The target is an HNH endonuclease.

Target sequence: MKICTGCKESKPLNEFGNWKRSKDGKYPRCILCKRDYDKEYYKTNSNRAGYLKVAAKALTDRNQQWVWDYLLSHPCVDCGEPDPIVLEFDHVRGEKHNNISKMIRVNSLEMIQTEIAKCEVRCANCHRRVTYKRAGWFVGTATNIGM

Starting antibody Fv, with heavy (H:) and light (L:) chains each numbered sequentially: VH: DVQLQESGPSLVKPSQTLSLTCSVTGDSFRKIVVSWIRKFPGNRLEYMGYVQYTGIPSYNPSLKSRISITRDTSKNQYYLDLNSVTTEDTATYYCANGIFKYWGQGTLVTVSA VL: DIVLTQSPATLSVTPGNSVSLSCRASQSVTLFLHWYQQKSHESPRLLIKAASSRMSGIPSRFSGSGSGTDFTLSINSVETEDFGMYFCQQDVDTPFTFGGGTKLEIK

Here is the predicted structure of the unmutated complex.
Amino acid sequence: MKICTGCKESKPLNEFGNWKRSKDGKYPRCILCKRDYDKEYYKTNSNRAGYLKVAAKALTDRNQQWVWDYLLSHPCVDCGEPDPIVLEFDHVRGEKHNNISKMIRVNSLEMIQTEIAKCEVRCANCHRRVTYKRAGWFVGTATNIGM
Amino acid sequence: DVQLQESGPSLVKPSQTLSLTCSVTGDSFRKIVVSWIRKFPGNRLEYMGYVQYTGIPSYNPSLKSRISITRDTSKNQYYLDLNSVTTEDTATYYCANGIFKYWGQGTLVTVSA
Amino acid sequence: DIVLTQSPATLSVTPGNSVSLSCRASQSVTLFLHWYQQKSHESPRLLIKAASSRMSGIPSRFSGSGSGTDFTLSINSVETEDFGMYFCQQDVDTPFTFGGGTKLEIK
């Protein structure tokens, strides 16, 4: 016999589900009360899921607007290209934590700002050229640089 | 390599409009961002604003009612107009690129009767 | 507006000695704090970007450190060419703002 914490009735152990983390290996609510609890839980979590989607969109929109405004005032450091559509974040210092595009959806603005501080802003063309220079890929000069 | 140079009058009377030109030369970047900064007597620097390559400006809110920053891409020139000046607008005016790496030499503008 | 407070206002030093210049922000600027040098009758010169990244051509005796609200520009073994004004500047939030400056002068 076990007292259900839901309905407060004493019931045979076969009316309780198994739960290995409890002292007696049984769930503290009887099967019927567990089903009622699960119905309310799913109902509440459906409303919470809707709220969390709205909150996530608001975070993403705020982060995206700040990053866009940053790029508008920070043209390519090499060629001066000002169009944010073709600008990229080139990690040049410190330890890279994550891609900025991924962080916009899930991270605080302060974390995004800290990561951007590790970067220079470069247009796609200049970024590709700098990446090849760092890798040592120089057309027609690779043997001359290997000294 | 980009060179910037400010030009305009060195003396302006109170209540008039201060008008300056920033001429950009060197590498031919038609899509450059130019900012205006001024240095007051006593060494205080103030960011005034900039104009995007699209022509859309961004202004320091403290100046928003009096300032206009525009450009002429065919001449590679950028313009600062500051309306209704007072003696407190006396400063050295600089233009600079959008990351403040390249600066003009600066031009002193005195506002006095 | 983010206020940047530089101290000291004036710093007298004998060439060969080392100095540190302070910049404190009224709120976090993360790492978006930049250092400029301005000599008499010259335009500002960008020395250090993003708190600690020395610009190309800047001597190794210049270094920057800090994050958030407290930042330091260090000059090891000051040379006579280093005398002048030093400014910090933030670009984390608009309007961008500058500190009041530190004058580095010969003792």

All structures and binding outcomes here are computer predictions, not measurements.

## Candidate 1: L:Val92Glu

Q: The backbone of L:Val92 hydrogen-bonds to target Trp66. What happens with glutamate here?

A: The modelled interface deteriorates, and the starting antibody remains the working design. No reliable pose emerges, so contacts cannot explain why, though a charge may be unwelcome beside the tryptophan.

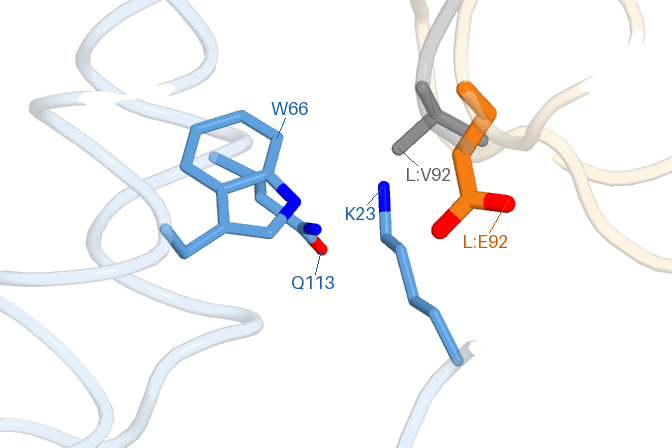
L:Val92Glu near target Lys23, Trp66 and Gln113, with the old side chain gray, the new one orange and target residues blue. These views use one predicted model apiece and draw its polar contacts as dashes; some don't hold up in repeat predictions, and the text doesn't count them.

## Candidate 2: H:Val33Leu

Q: H:Val33 rests against target Pro75. How does the longer leucine fare?

A: It is predicted to be beneficial and joins the working design. Leucine keeps Pro75 and also reaches target Ser73, probably filling space that valine leaves open. Nearby, H:Gln52 gains contact with target Pro82, while H:Tyr53 stops packing against target Asp83.

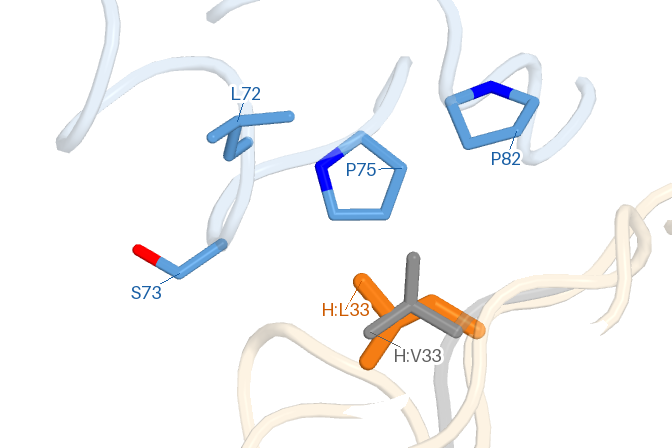
H:Val33Leu with target Leu72, Ser73, Pro75 and Pro82.

## Candidate 3: H:Leu33Lys

Q: H:Leu33 now lies against target Ser73 and Pro75. What if it becomes lysine?

A: The modelled interaction gets weaker, so leucine stays. Lysine keeps both contacts and hydrogen-bonds to the Ser73 backbone, but H:Tyr50 loses touch with that serine. Partly burying a charge may cost more than the bond repays.

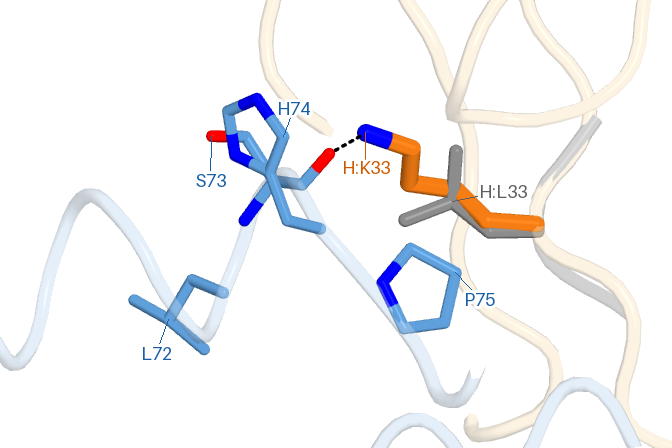
H:Leu33Lys with target Leu72, Ser73, His74 and Pro75.

## Candidate 4: L:Asp93Ser

Q: L:Asp93 only grazes target Trp66. What does serine do in its place?

A: The mutation is predicted to be neutral and is not kept. Serine makes no lasting target contact, and H:Ile99 slips off target Val77. The aspartate probably contributes little.

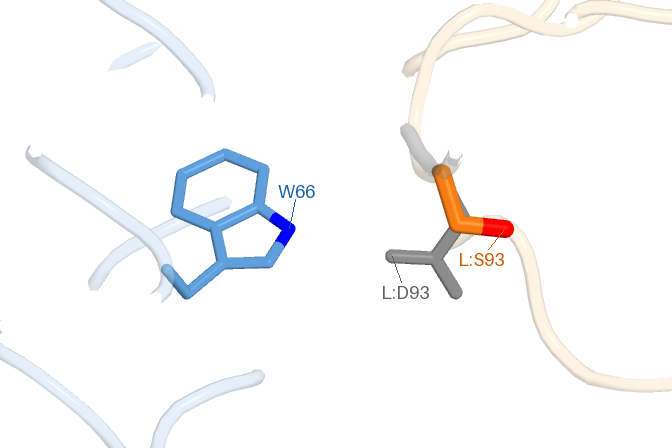
L:Asp93Ser with target Trp66.

## Candidate 5: H:Leu33Thr

Q: How does small, polar threonine compare with H:Leu33 against target Ser73 and Pro75?

A: Threonine is predicted to be deleterious and is dropped. It merely brushes Pro75, although H:Lys31 picks up target Gly80. Like valine, it seems too short for this spot.

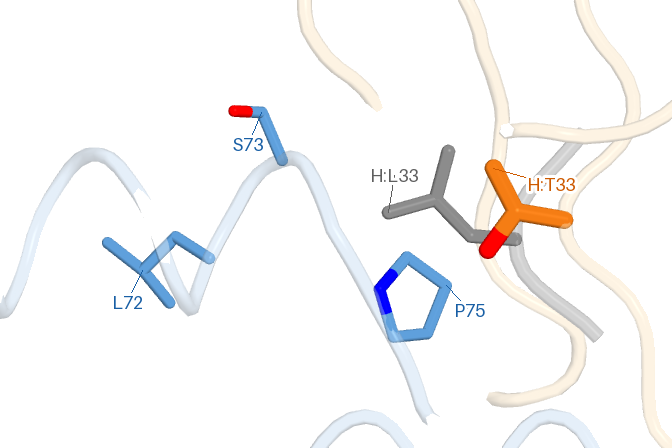
H:Leu33Thr with target Leu72, Ser73 and Pro75.

## Candidate 6: L:Val92Ile

Q: In the working design, L:Val92 both leans on target Trp66 and bonds to it through the backbone. What does isoleucine change?

A: The modelled interface holds level, and valine stays. Isoleucine preserves both interactions and adds contact with target Gln113. Either nonpolar side chain appears adequate.

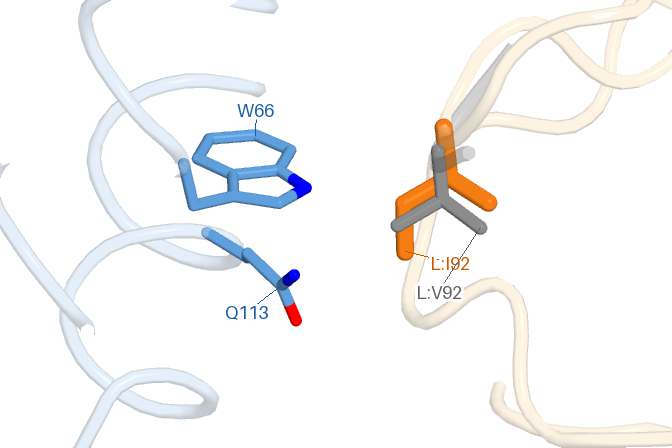
L:Val92Ile with target Trp66 and Gln113.

## Candidate 7: H:Phe29Leu

Q: H:Phe29 touches target Asp78 and Cys79. What follows when leucine replaces it?

A: The swap is predicted to be tolerated, but is not adopted. Leucine has no stable target contact, and H:Gln52 and H:Ile99 lose target Pro82 and Val77, respectively. The ring's contacts seem dispensable.

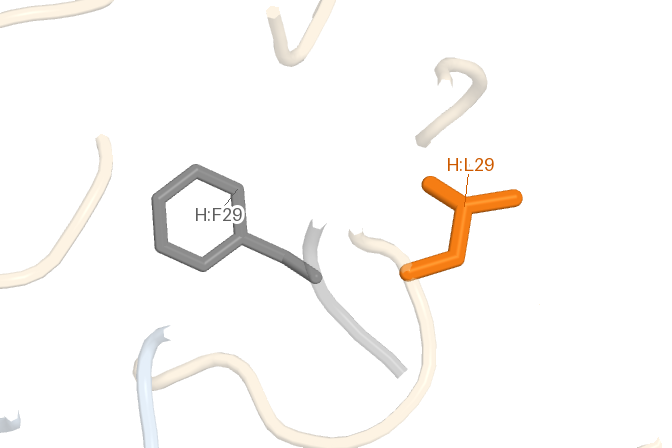
H:Phe29Leu, with the old binder overlaid on the new pose and no target residue near enough to draw.

## Candidate 8: L:Asp91Tyr

Q: L:Asp91 sits against target His74 and hydrogen-bonds to it. How does tyrosine fare here?

A: It is predicted to be severely damaging, so aspartate stays. The complex cannot be placed with confidence. A plausible reading is that the bulky ring disrupts a close pairing between carboxylate and histidine.

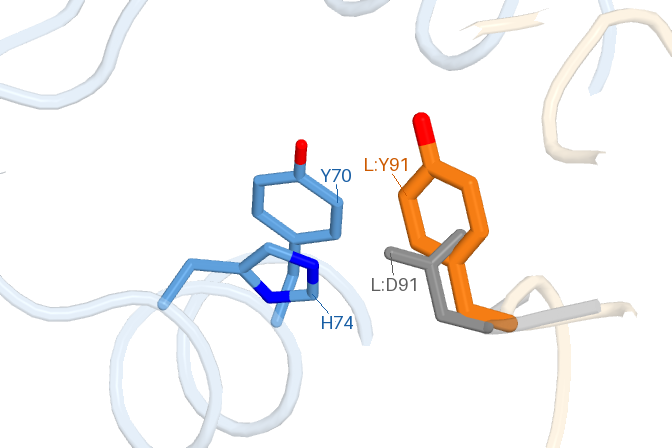
L:Asp91Tyr with target Tyr70 and His74.

## Candidate 9: H:Ile99Gln + L:Asp93Asn

Q: H:Ile99 contacts target Val77, while L:Asp93 skims target Trp66. What if both become amides?

A: The modelled interface improves, and both mutations enter the working design. H:Gln99 keeps Val77 and hydrogen-bonds to the backbone of target Pro75, while L:Asn93 hydrogen-bonds to Trp66. H:Arg30 and H:Lys31 also gain bonds to the target backbone at Asp78 and Cys79, respectively. Amides can both donate and accept hydrogen bonds, which may suit these sites, but neither mutation can be credited alone.

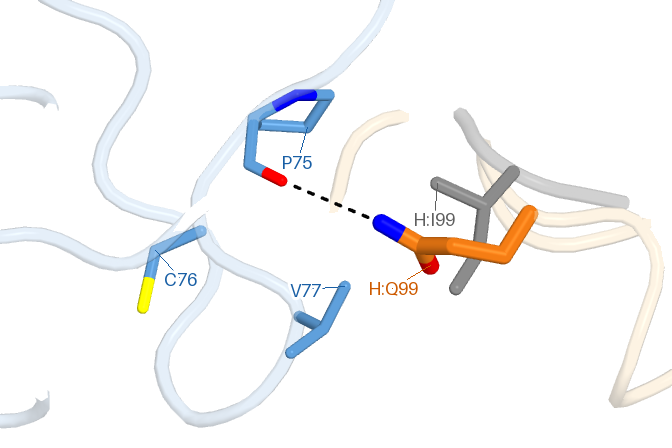
H:Ile99Gln with target Pro75, Cys76 and Val77.

## Candidate 10: H:Pro57Thr

Q: H:Pro57 has no consistent contact with the target. What effect does threonine have?

A: The effect is predicted to be neutral, and proline remains. Threonine does not engage the target either. The newly gained bonds from H:Arg30 and H:Lys31 disappear, suggesting that they carry little weight.

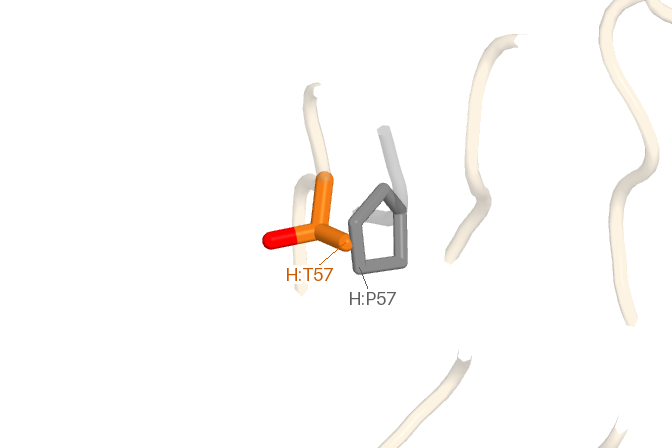
H:Pro57Thr, with no target residue close enough to show.

## Candidate 11: L:Ser53Tyr

Q: L:Ser53 hydrogen-bonds to target Arg93. What happens with the much larger tyrosine?

A: The modelled interaction is about as strong as before, so serine stays. Tyrosine lies against Arg93 instead of bonding to it, apparently an even trade.

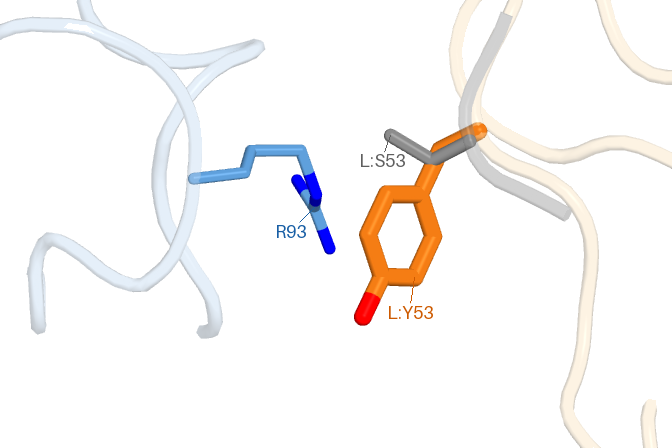
L:Ser53Tyr with target Arg93.

## Candidate 12: H:Lys31Leu

Q: H:Lys31 forms a salt bridge with target Glu81, touches Gly80 and bonds backbone to backbone with Cys79. How does leucine compare?

A: The modelled interface deteriorates, and lysine is retained. Leucine exchanges those interactions for contact with target Pro82. H:Arg30 also loses its bond to target Asp78, while H:Gln99 gains packing against target Pro75. This acidic loop probably prefers a polar partner.

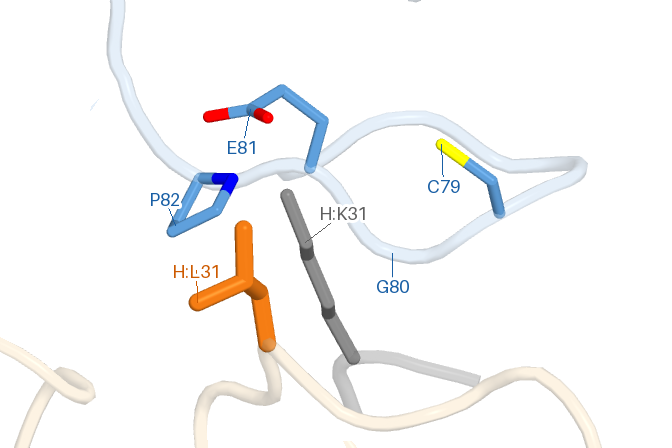
H:Lys31Leu with target Cys79, Gly80, Glu81 and Pro82.

## Candidate 13: H:Arg30Ala

Q: H:Arg30 hydrogen-bonds to the target backbone at Val77 and Asp78 and lies along Asp78 and Cys79. What if it is cut back to alanine?

A: The truncation is predicted to be tolerated, though it is not carried forward. Alanine has no persistent target contact, and H:Lys31 loses its backbone bond to Cys79, while L:Val92 gains target Gln113. The contacts alone do not explain why so little changes.

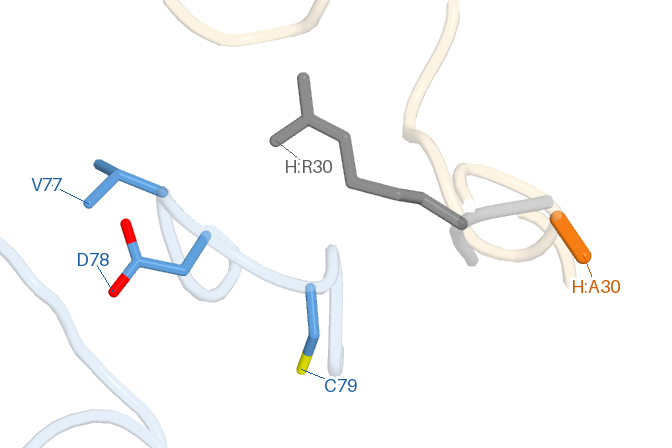
H:Arg30Ala with target Val77, Asp78 and Cys79.

## Candidate 14: H:Lys31His + H:Leu33Met

Q: H:Lys31 engages target Cys79, Gly80 and Glu81, and H:Leu33 covers target Ser73 and Pro75. What do histidine and methionine do together?

A: The pair is predicted to be neutral, leaving the working design unchanged. H:His31 lacks the salt bridge but touches Gly80 and bonds to the Cys79 backbone. H:Met33 reproduces leucine's contacts, and H:Arg30 loses its bond to target Asp78. Each replacement may preserve the chemistry that matters, although opposing effects could also cancel.

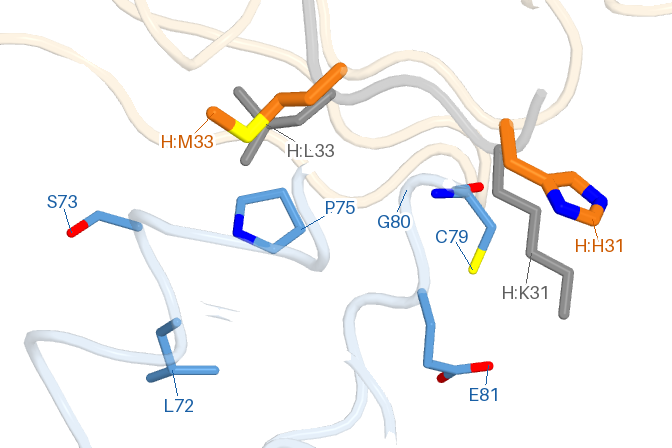
H:Lys31His + H:Leu33Met with target Leu72, Ser73, Pro75, Cys79, Gly80 and Glu81.

## Candidate 15: H:Tyr50Arg + L:Asp91Asn

Q: H:Tyr50 touches target Ser73 and bonds to the Leu72 backbone, while L:Asp91 pairs with target His74. What comes of arginine and asparagine here?

A: The modelled interaction gets far weaker, and neither mutation is kept. There is no trustworthy pose to inspect. Adding a positive charge, removing the carboxylate beside His74, or both could be responsible.

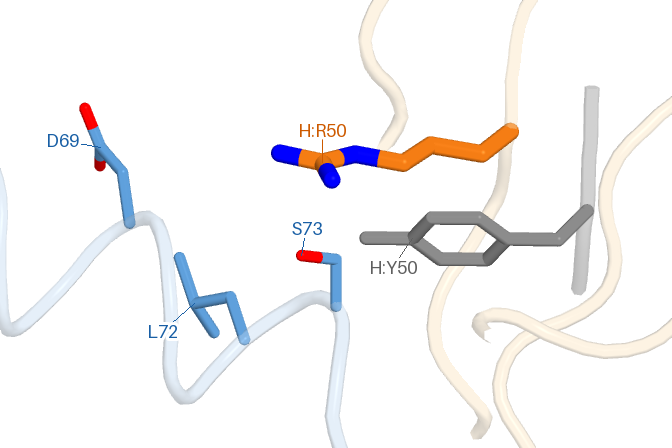
H:Tyr50Arg with target Asp69, Leu72 and Ser73.

## Candidate 16: L:Phe32Leu

Q: L:Phe32 nestles among the target's helical residues Trp66, Tyr70, Gln113, Ile116 and Ala117. How does the smaller leucine fare?

A: It is predicted to be highly advantageous and joins the working design. Leucine retains Trp66, Gln113 and Ala117 but gives up Tyr70 and Ile116. L:Ala50 now reaches Ala117, while H:Tyr53 leaves target Pro82. The contacts do not readily explain so large a gain; perhaps removing the rigid ring lets the light chain settle more comfortably against the helices.

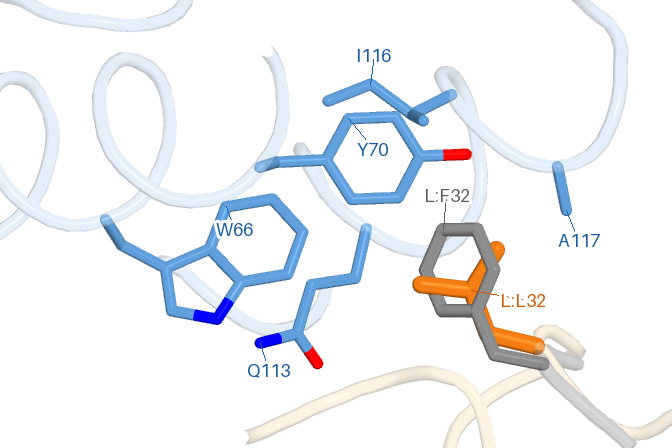
L:Phe32Leu with target Trp66, Tyr70, Gln113, Ile116 and Ala117.

## What this target wants

The best design carries H:Val33Leu + H:Ile99Gln + L:Phe32Leu + L:Asp93Asn. Its interface is confidently modelled and is predicted to be far better than the starting one.

Final sequence: VH: DVQLQESGPSLVKPSQTLSLTCSVTGDSFRKILVSWIRKFPGNRLEYMGYVQYTGIPSYNPSLKSRISITRDTSKNQYYLDLNSVTTEDTATYYCANGQFKYWGQGTLVTVSA VL: DIVLTQSPATLSVTPGNSVSLSCRASQSVTLLLHWYQQKSHESPRLLIKAASSRMSGIPSRFSGSGSGTDFTLSINSVETEDFGMYFCQQDVNTPFTFGGGTKLEIK

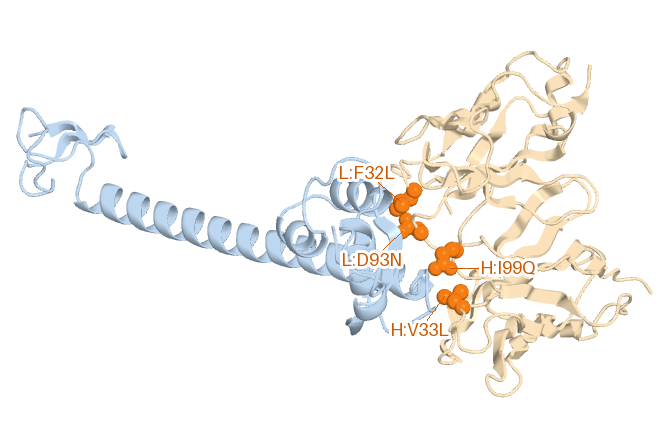
The final complex, with the target pale blue, the binder pale orange and side chains that differ from the start as orange spheres.

Along the target's Ser73 to Glu81 stretch, the predictions favor aspartate at L:91 facing His74, a longer nonpolar side chain such as leucine at H:33 over Ser73 and Pro75, and a polar residue such as lysine at H:31. Against the helices, they favor leucine over phenylalanine at L:32 and accept valine or isoleucine at L:92. H:Gln99 and L:Asn93 are favored as a pair, bonding to the target's Pro75 backbone and Trp66.

The predictions argue against tyrosine at L:91, glutamate at L:92, lysine or threonine at H:33, leucine at H:31, and the combination H:Tyr50Arg + L:Asp91Asn. Positions H:29, H:30, H:57 and L:53 look more forgiving, at least for the replacements tried.